# Antibody variants against a phage tail assembly chaperone protein

Target, a phage tail assembly chaperone protein (possibly one domain of it): MPIAYTWQFDSLDVFPTYQTVTDAVESMHWRLTADDGLGHQAQAYGEQKTGPIDVNDFIPYDDLTLADVQGWCETQMGPDLDAVKAVLVGQINEQISPTVVSLPPPW

Starting antibody Fv, numbered sequentially along each chain: VH: EVQLVESGGGVVQPGGSLRLSCAASGFTFSNNEMHWVRQAPGKGLEWVSVISPDGSSTYYADSVKGRFSISRDDSKNSLYLQMNSLRTEDTALYYCAKSFRFRFKKDFPGPIFMKVWGQGTTVTVSS VL: QSVLTQPPSASGTPGQRVTISCSGSSSNIGSNSVNWYQQLPGTAPKLLIYSNSNRPSGVPDRFSGSKSGTSASLAISGLQSEDEADYYCAAWDSSNRWVFGGGTKLTVL

Co-folded model of the target and the binder:
Amino acid sequence: MPIAYTWQFDSLDVFPTYQTVTDAVESMHWRLTADDGLGHQAQAYGEQKTGPIDVNDFIPYDDLTLADVQGWCETQMGPDLDAVKAVLVGQINEQISPTVVSLPPPW
Amino acid sequence: EVQLVESGGGVVQPGGSLRLSCAASGFTFSNNEMHWVRQAPGKGLEWVSVISPDGSSTYYADSVKGRFSISRDDSKNSLYLQMNSLRTEDTALYYCAKSFRFRFKKDFPGPIFMKVWGQGTTVTVSS
Amino acid sequence: QSVLTQPPSASGTPGQRVTISCSGSSSNIGSNSVNWYQQLPGTAPKLLIYSNSNRPSGVPDRFSGSKSGTSASLAISGLQSEDEADYYCAAWDSSNRWVFGGGTKLTVL
Repeated sequence: MPIAYTWQFDSLDVFPTYQTVTDAVESMHWRLTADDGLGHQAQAYGEQKTGPIDVNDFIPYDDLTLADVQGWCETQMGPDLDAVKAVLVGQINEQISPTVVSLPPPW
Repeated sequence: EVQLVESGGGVVQPGGSLRLSCAASGFTFSNNEMHWVRQAPGKGLEWVSVISPDGSSTYYADSVKGRFSISRDDSKNSLYLQMNSLRTEDTALYYCAKSFRFRFKKDFPGPIFMKVWGQGTTVTVSS
Repeated sequence: QSVLTQPPSASGTPGQRVTISCSGSSSNIGSNSVNWYQQLPGTAPKLLIYSNSNRPSGVPDRFSGSKSGTSASLAISGLQSEDEADYYCAAWDSSNRWVFGGGTKLTVL
């Protein structure tokens, strides 16, 4: 079963007023969950700024979708997204085959 | 194309000051931690300093603490290192580098790696 | 204050497998991911391995990394003449600083 990746955004930081627009997203508090469908999960999270805000290509806050924000976040991460995913896979593999485990005493 | 270009190196006497700059292009500068790493002639790599993406956190190697100050100006896509009270052992090639940081599962920092490096600028401190 | 310990040199012949060790402490390698950097003569360091064992795009799969306890290892299989370089391990330390190994000069004989 391939790893499934799910994006969530805990919050978005906005400029309440930015040039001619309101509630323009400045930062995205992202969360990415990897799930192997076999009972193993790993999760990463962080912050990404949207970069320059183009008021001429603006989506009002109440019209934003997960897909919109996910697209911005993935664009800003660029190649670093592959690194995030690779680390999450490593965390899942460690759960499947831990290098060190703690056992109770055999008595 | 992601690029980092250092400048501001030169020859100074002990006790002198220099300000290094690192010009960034090809990425949203404010999303990245930025580092200075140095390498004395014929020696290994020595980390010098890091600044957080928003500039609120800075950390320094013990060898430079109190003498060097890292800063950034996101409006100019530039990283700086102000070096005061320079010593001969500060003689090195100074690199800037960017890293990507994230967290996982708990509040512990995730892996940090300096993927993109500049070519370096040479600082020589001699009498 | 923590210094990661690497052998100062290593060597091999083309086609062989060479390993480079990196020894640290619980405050750095024991608690944090290990990165490896390759530095060819006269060039800036290049990220070779991140997060203990991951390769960035463009790094051949003959380079591999591993971590056990407070130690890490870089392995190079199928050694080639262009692998002649200096290699550094690095990790974050709980004292809020990066620490590097002293570097290993790899010679391809």

Every structure and outcome here was predicted by computer, and none was measured in an experiment.

## The base of CDR-H3 and neighboring loops

The variant bearing heavy-chain F113L and K115R was predicted to engage the target more tightly than the starting design, and it became the baseline. Lys115 had only grazed the target's Pro79 and Asp80, whereas arginine, with its longer reach, formed a salt bridge with Asp80. That probably outweighed Leu113 giving up most of the phenylalanine's contact with target Ala83, though neither mutation was tried alone.

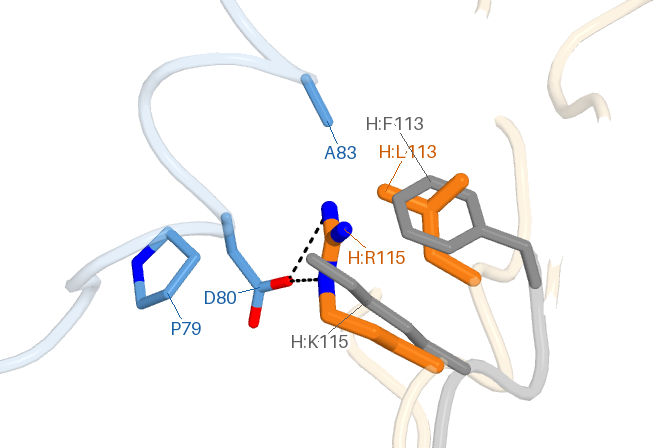
Heavy-chain K115R and F113L near Pro79, Asp80 and Ala83, with old side chains gray, new ones orange and target residues blue. Each close-up shows one of several predicted models, with close polar atoms joined by dashes; the text follows the consensus of the predictions, so the two can differ.

Heavy-chain T28V with light-chain Y50R appeared to impair modelled binding and was dropped. Valine still lay against target Gly51 but, lacking threonine's hydroxyl, lost the hydrogen bond to Gln76. Heavy-chain Asn31 also lost its bond to target Gln48. Arg50, in the light-chain framework, kept the tyrosine's contact with target Ala83 and reached Asp82 without forming a salt bridge.

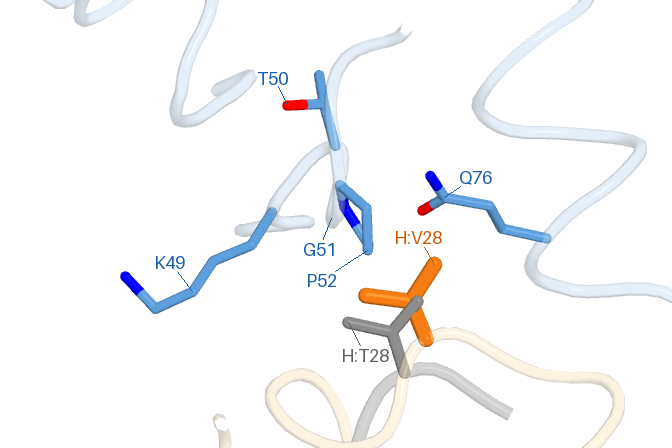
Heavy-chain T28V beside target Lys49, Gly51 and Gln76.

For heavy-chain R103P with R115Y, the predicted effect on binding was strongly unfavorable, so the baseline stayed. No reliable bound arrangement emerged. Arg103 had formed a backbone-to-backbone hydrogen bond with Tyr45 on a target strand, and proline, which has no amide hydrogen, could plausibly disrupt such pairing. Tyrosine also removed the charge facing target Asp80, so either mutation could have been responsible.

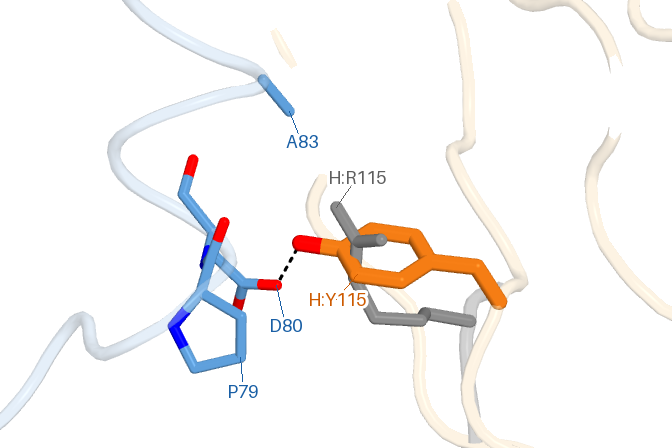
Heavy-chain R115Y with target Pro79, Asp80 and Ala83.

The variant with heavy-chain R115Y and light-chain N54L was predicted to bind far less tightly and was also set aside. Tyr115 rested against target Asp80 and hydrogen-bonded to it, but a neutral hydroxyl was probably a poor substitute for the salt bridge. In CDR-L2, Leu54 touched target Val87 where asparagine had touched Ala86. Both heavy-chain Thr28 and Asn31 lost some contact, suggesting that the antibody had shifted.

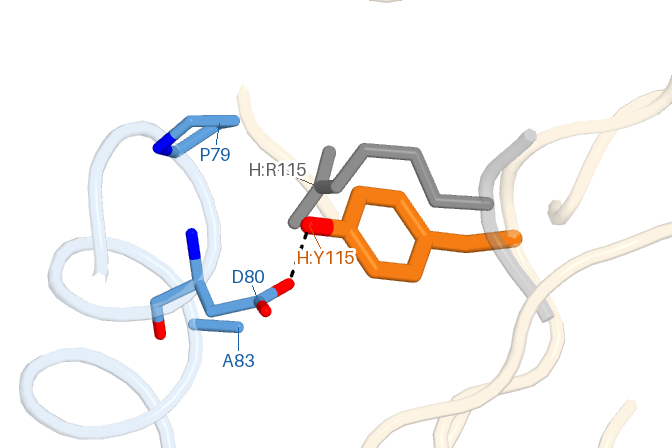
Heavy-chain R115Y next to Asp80, Pro79 and Ala83 of the target.

## Heavy-chain position 100, the light-chain rim and CDR-H1

Heavy-chain F100H with R103V appeared to weaken computed binding and was not kept. Phe100 in CDR-H3 had covered the target's helical residues Met77, Asp80 and Val84. The more polar histidine traded that packing for a hydrogen bond to target Gln48, and heavy-chain Phe102 moved off target Ala44 and Val87. Val103 preserved both the backbone bond and the packing with target Tyr45, making position 100 the likelier cause.

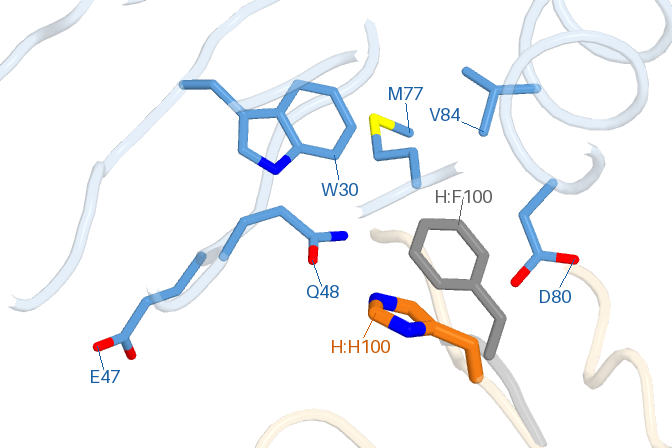
Heavy-chain F100H among target Trp30, Gln48, Met77, Asp80 and Val84.

The predicted effect of heavy-chain F100L with light-chain N54Y was unfavorable, leaving the baseline unchanged. Leucine retained target Asp80 but lost Met77 and Val84, and heavy-chain Phe102 again left target Ala44 and Val87. Tyr54 added a hydrogen bond to the backbone of target Ala86, and heavy-chain Lys105 paired with the backbone of target Gln43. These gains apparently could not replace the broad nonpolar cover of an aromatic ring.

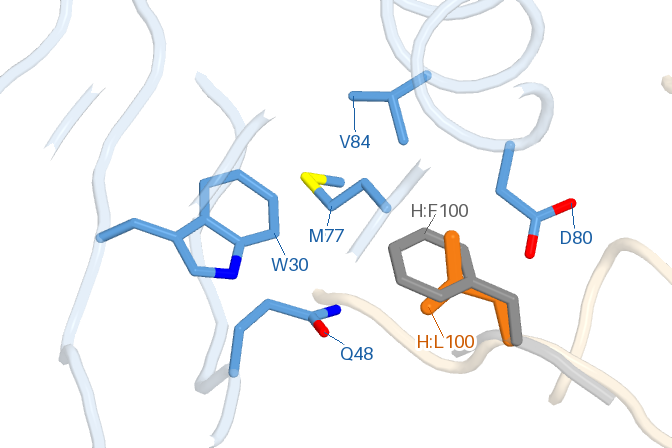
Heavy-chain F100L with target Met77, Asp80 and Val84.

With heavy-chain S30D and light-chain Y50L, the antibody was expected to hold the target less tightly, and the pair was discarded. Asp30 in CDR-H1 turned the serine's simple contact with target Lys49 into a salt bridge, and Leu50 touched target Val87 as well as Ala83. However, heavy-chain Asn31 lost its hydrogen bonds to target Gln48 and Gln76, which may have cost more than the new charge pair supplied.

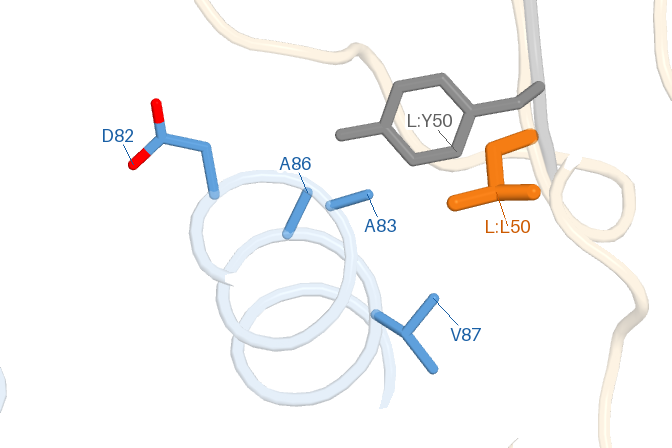
Light-chain Y50L beside target Ala83, Ala86 and Val87.

Heavy-chain S30A with N31K appeared to reduce predicted binding and went no further. Ala30 lost the serine's hold on target Lys49. Asn31, whose amide can both donate and accept hydrogen bonds, had bonded to target Gln48, Gln76 and the Lys49 backbone. Lysine stayed against Lys49 but exchanged that network for a salt bridge to target Glu26, seemingly a poor trade.

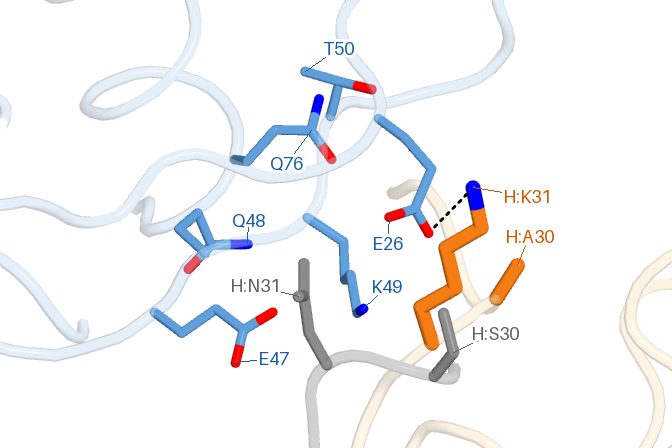
Heavy-chain N31K and S30A near target Glu26, Gln48, Lys49 and Gln76.

## CDR-H3 along the target's strand and helix

The computed effect of heavy-chain F104L with light-chain W98L was favorable, and this variant became the baseline. Leu104 sat against target Ala44, Val87 and Gln91, just as phenylalanine had. Neither tryptophan nor leucine at position 98 in CDR-L3 consistently touched the target, and light-chain Asn54 lost its contact with target Ala86. The contacts did not explain the gain.

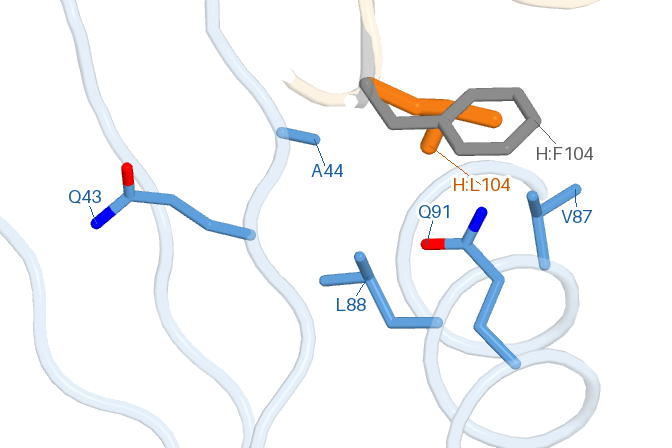
Heavy-chain F104L among target Ala44, Val87 and Gln91.

The variant carrying heavy-chain K106V and R115Y was modelled as binding far less tightly than this baseline and was rejected. Lys106 had made no lasting contact, and valine merely brushed target Gln91. Tyr115 again replaced the salt bridge to target Asp80 with a hydrogen bond. CDR-H1 also rearranged, gaining bonds to target Asp80 and the Gln76 backbone while loosening from Gln48 and Lys49. The lost charge was the recurring suspect.

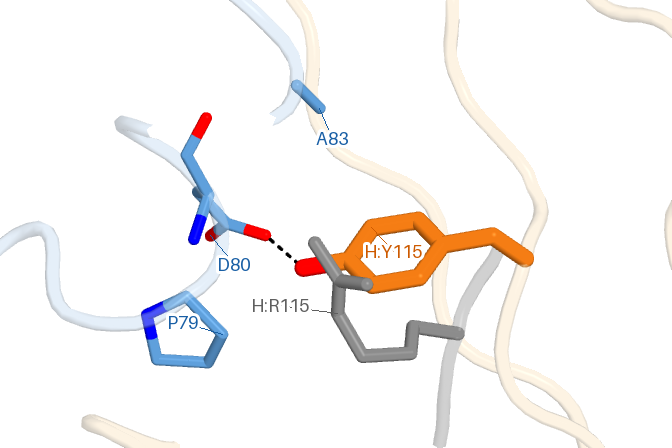
Heavy-chain R115Y alongside target Pro79, Asp80 and Ala83.

Heavy-chain F100G with R115Y appeared to impair predicted binding severely, and neither mutation was retained. Glycine, having no side chain, gave up the phenylalanine's packing against target Asp80 and Val84. Tyr115 lost the salt bridge and only skimmed the helix. Heavy-chain Leu113 settled onto target Asp80 and Ala83, but that apparently did little to compensate.

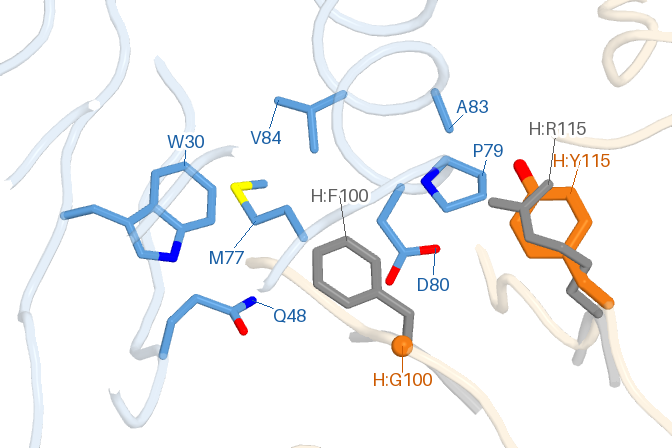
Heavy-chain F100G and R115Y with target Trp30, Met77, Pro79, Asp80 and Val84.

For heavy-chain F102Y with R103I, the modelled effect was unfavorable, so the baseline held. Phe102 had nestled among target Trp30, Ala44, Val84 and Val87. Tyrosine kept only Trp30 and Val84, perhaps because its hydroxyl fitted poorly in this nonpolar site. Ile103 maintained the backbone bond and packing with target Tyr45 but lost a further hydrogen bond that arginine had made to it.

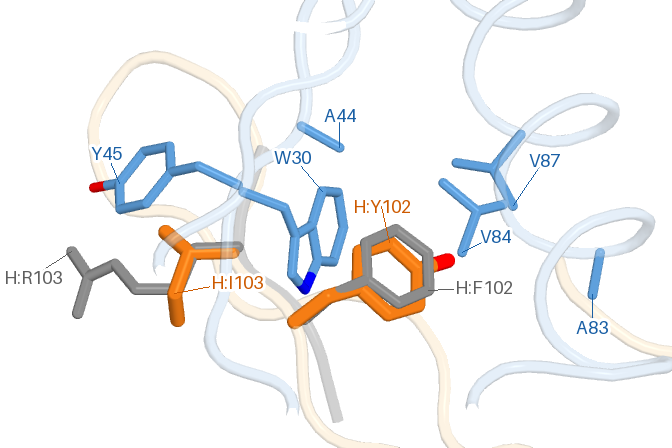
Heavy-chain F102Y and R103I near target Trp30, Ala44, Tyr45, Val84 and Val87.

The variant with heavy-chain F100L and light-chain S51P was predicted to engage the target less tightly and was not carried forward. Leu100 once more kept target Asp80 while losing Val84. Pro51 in CDR-L2 pressed against target Val87, which serine had hardly reached, and heavy-chain Lys98 gained a salt bridge to target Asp80. Since both F100L variants fell short with different accompanying mutations, the missing ring was the simplest explanation.

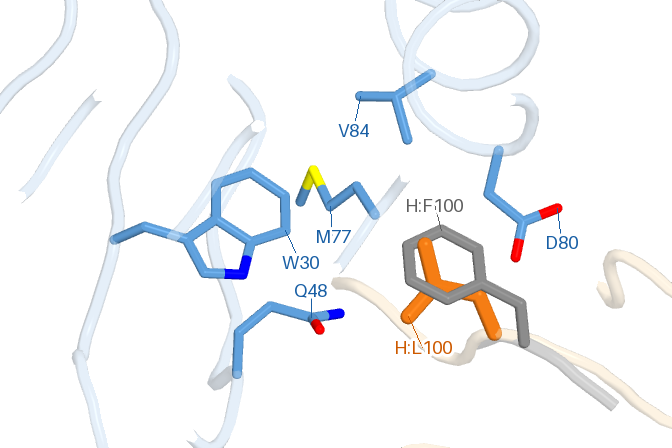
Heavy-chain F100L beside target Trp30, Asp80 and Val84.

Heavy-chain R103Y with F108L appeared to improve computed binding, and the pair entered the baseline. Tyr103 kept the backbone bond and packing with target Tyr45, and its ring may have suited that aromatic neighbor. Arginine's additional hydrogen bond disappeared, but heavy-chain Asp107 formed one to Tyr45, and heavy-chain Phe100 gained contact with target Trp30. Leu108 lost only the phenylalanine's faint touch on target Gln91. The two mutations' contributions could not be separated.

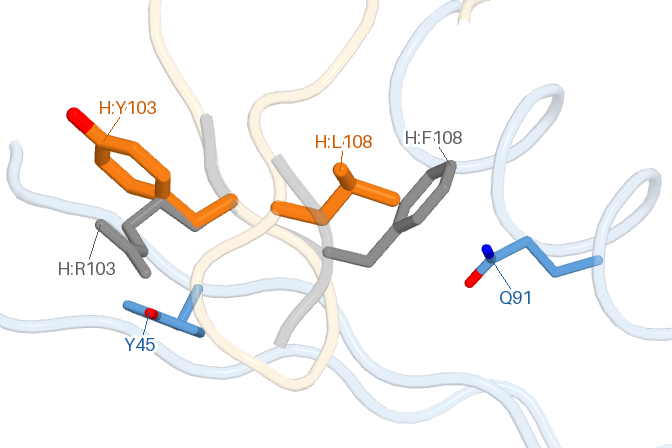
Heavy-chain R103Y and F108L with target Tyr45 and Gln91.

The predicted effect of the heavy-chain reversions L104F and R115K was roughly neutral, and the baseline was kept. Phe104 retained target Val87 and Gln91 but lost Ala44. Lys115 let go of target Pro79 and Asp80, while heavy-chain Lys98 took over the salt bridge to Asp80. That handover may explain why arginine was dispensable here, suggesting that pairing Asp80 with a positive charge mattered more than which residue supplied it.

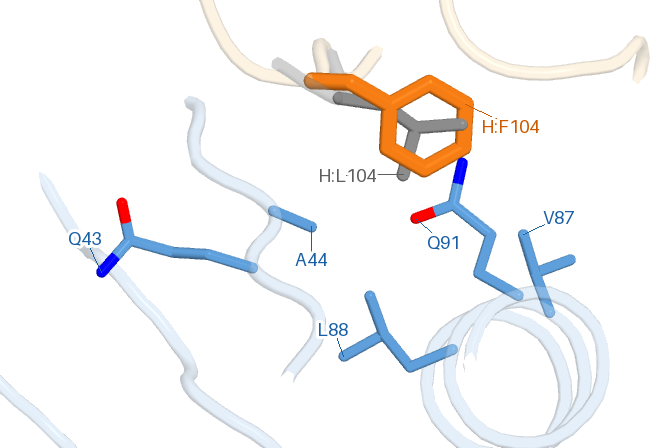
Heavy-chain L104F next to target Ala44, Val87 and Gln91.

## The whole interface

The best design carried heavy-chain R103Y, F104L, F108L, F113L and K115R, plus light-chain W98L. It was predicted to bind far better than the starting antibody, with a confidently modelled interface.

Final sequence: VH: EVQLVESGGGVVQPGGSLRLSCAASGFTFSNNEMHWVRQAPGKGLEWVSVISPDGSSTYYADSVKGRFSISRDDSKNSLYLQMNSLRTEDTALYYCAKSFRFYLKKDLPGPILMRVWGQGTTVTVSS VL: QSVLTQPPSASGTPGQRVTISCSGSSSNIGSNSVNWYQQLPGTAPKLLIYSNSNRPSGVPDRFSGSKSGTSASLAISGLQSEDEADYYCAAWDSSNRLVFGGGTKLTVL

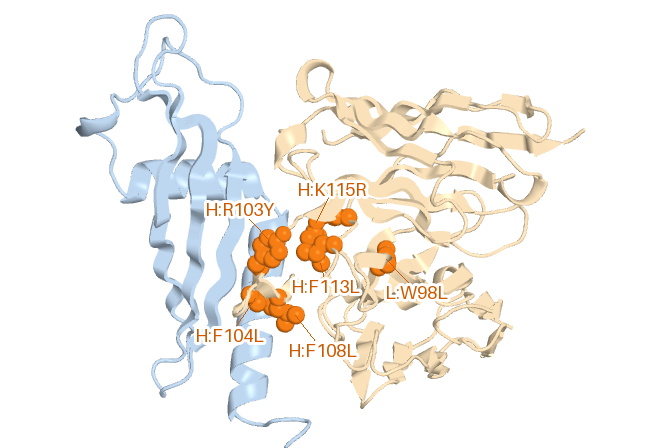
The final complex, with the target pale blue, the binder pale orange and side chains that differ from the start shown as orange spheres.

The predictions favored a nonpolar CDR-H3 core, with heavy-chain Phe100 and Phe102 covering target Trp30, Ala44, Met77, Val84 and Val87. Leucine or phenylalanine could serve at heavy-chain 104, beside target Val87 and Gln91. Heavy-chain 103 needed a backbone able to pair with target Tyr45, and tyrosine was the side chain in the best design.

Around that core, the models favored a positive charge facing target Asp80, supplied by heavy-chain Arg115. They also favored small polar residues in CDR-H1 (Thr28, Ser30 and Asn31) against target Gln48, Lys49 and Gln76, with light-chain Tyr50 over target Ala83 and Ala86.

Because the mutations came in pairs, individual preferences remain inferences. With that caveat, the predictions argued against tyrosine at heavy-chain 115 or 102, proline at 103, a smaller or more polar residue at 100, and new salt bridges gained at the expense of Asn31's hydrogen bonds.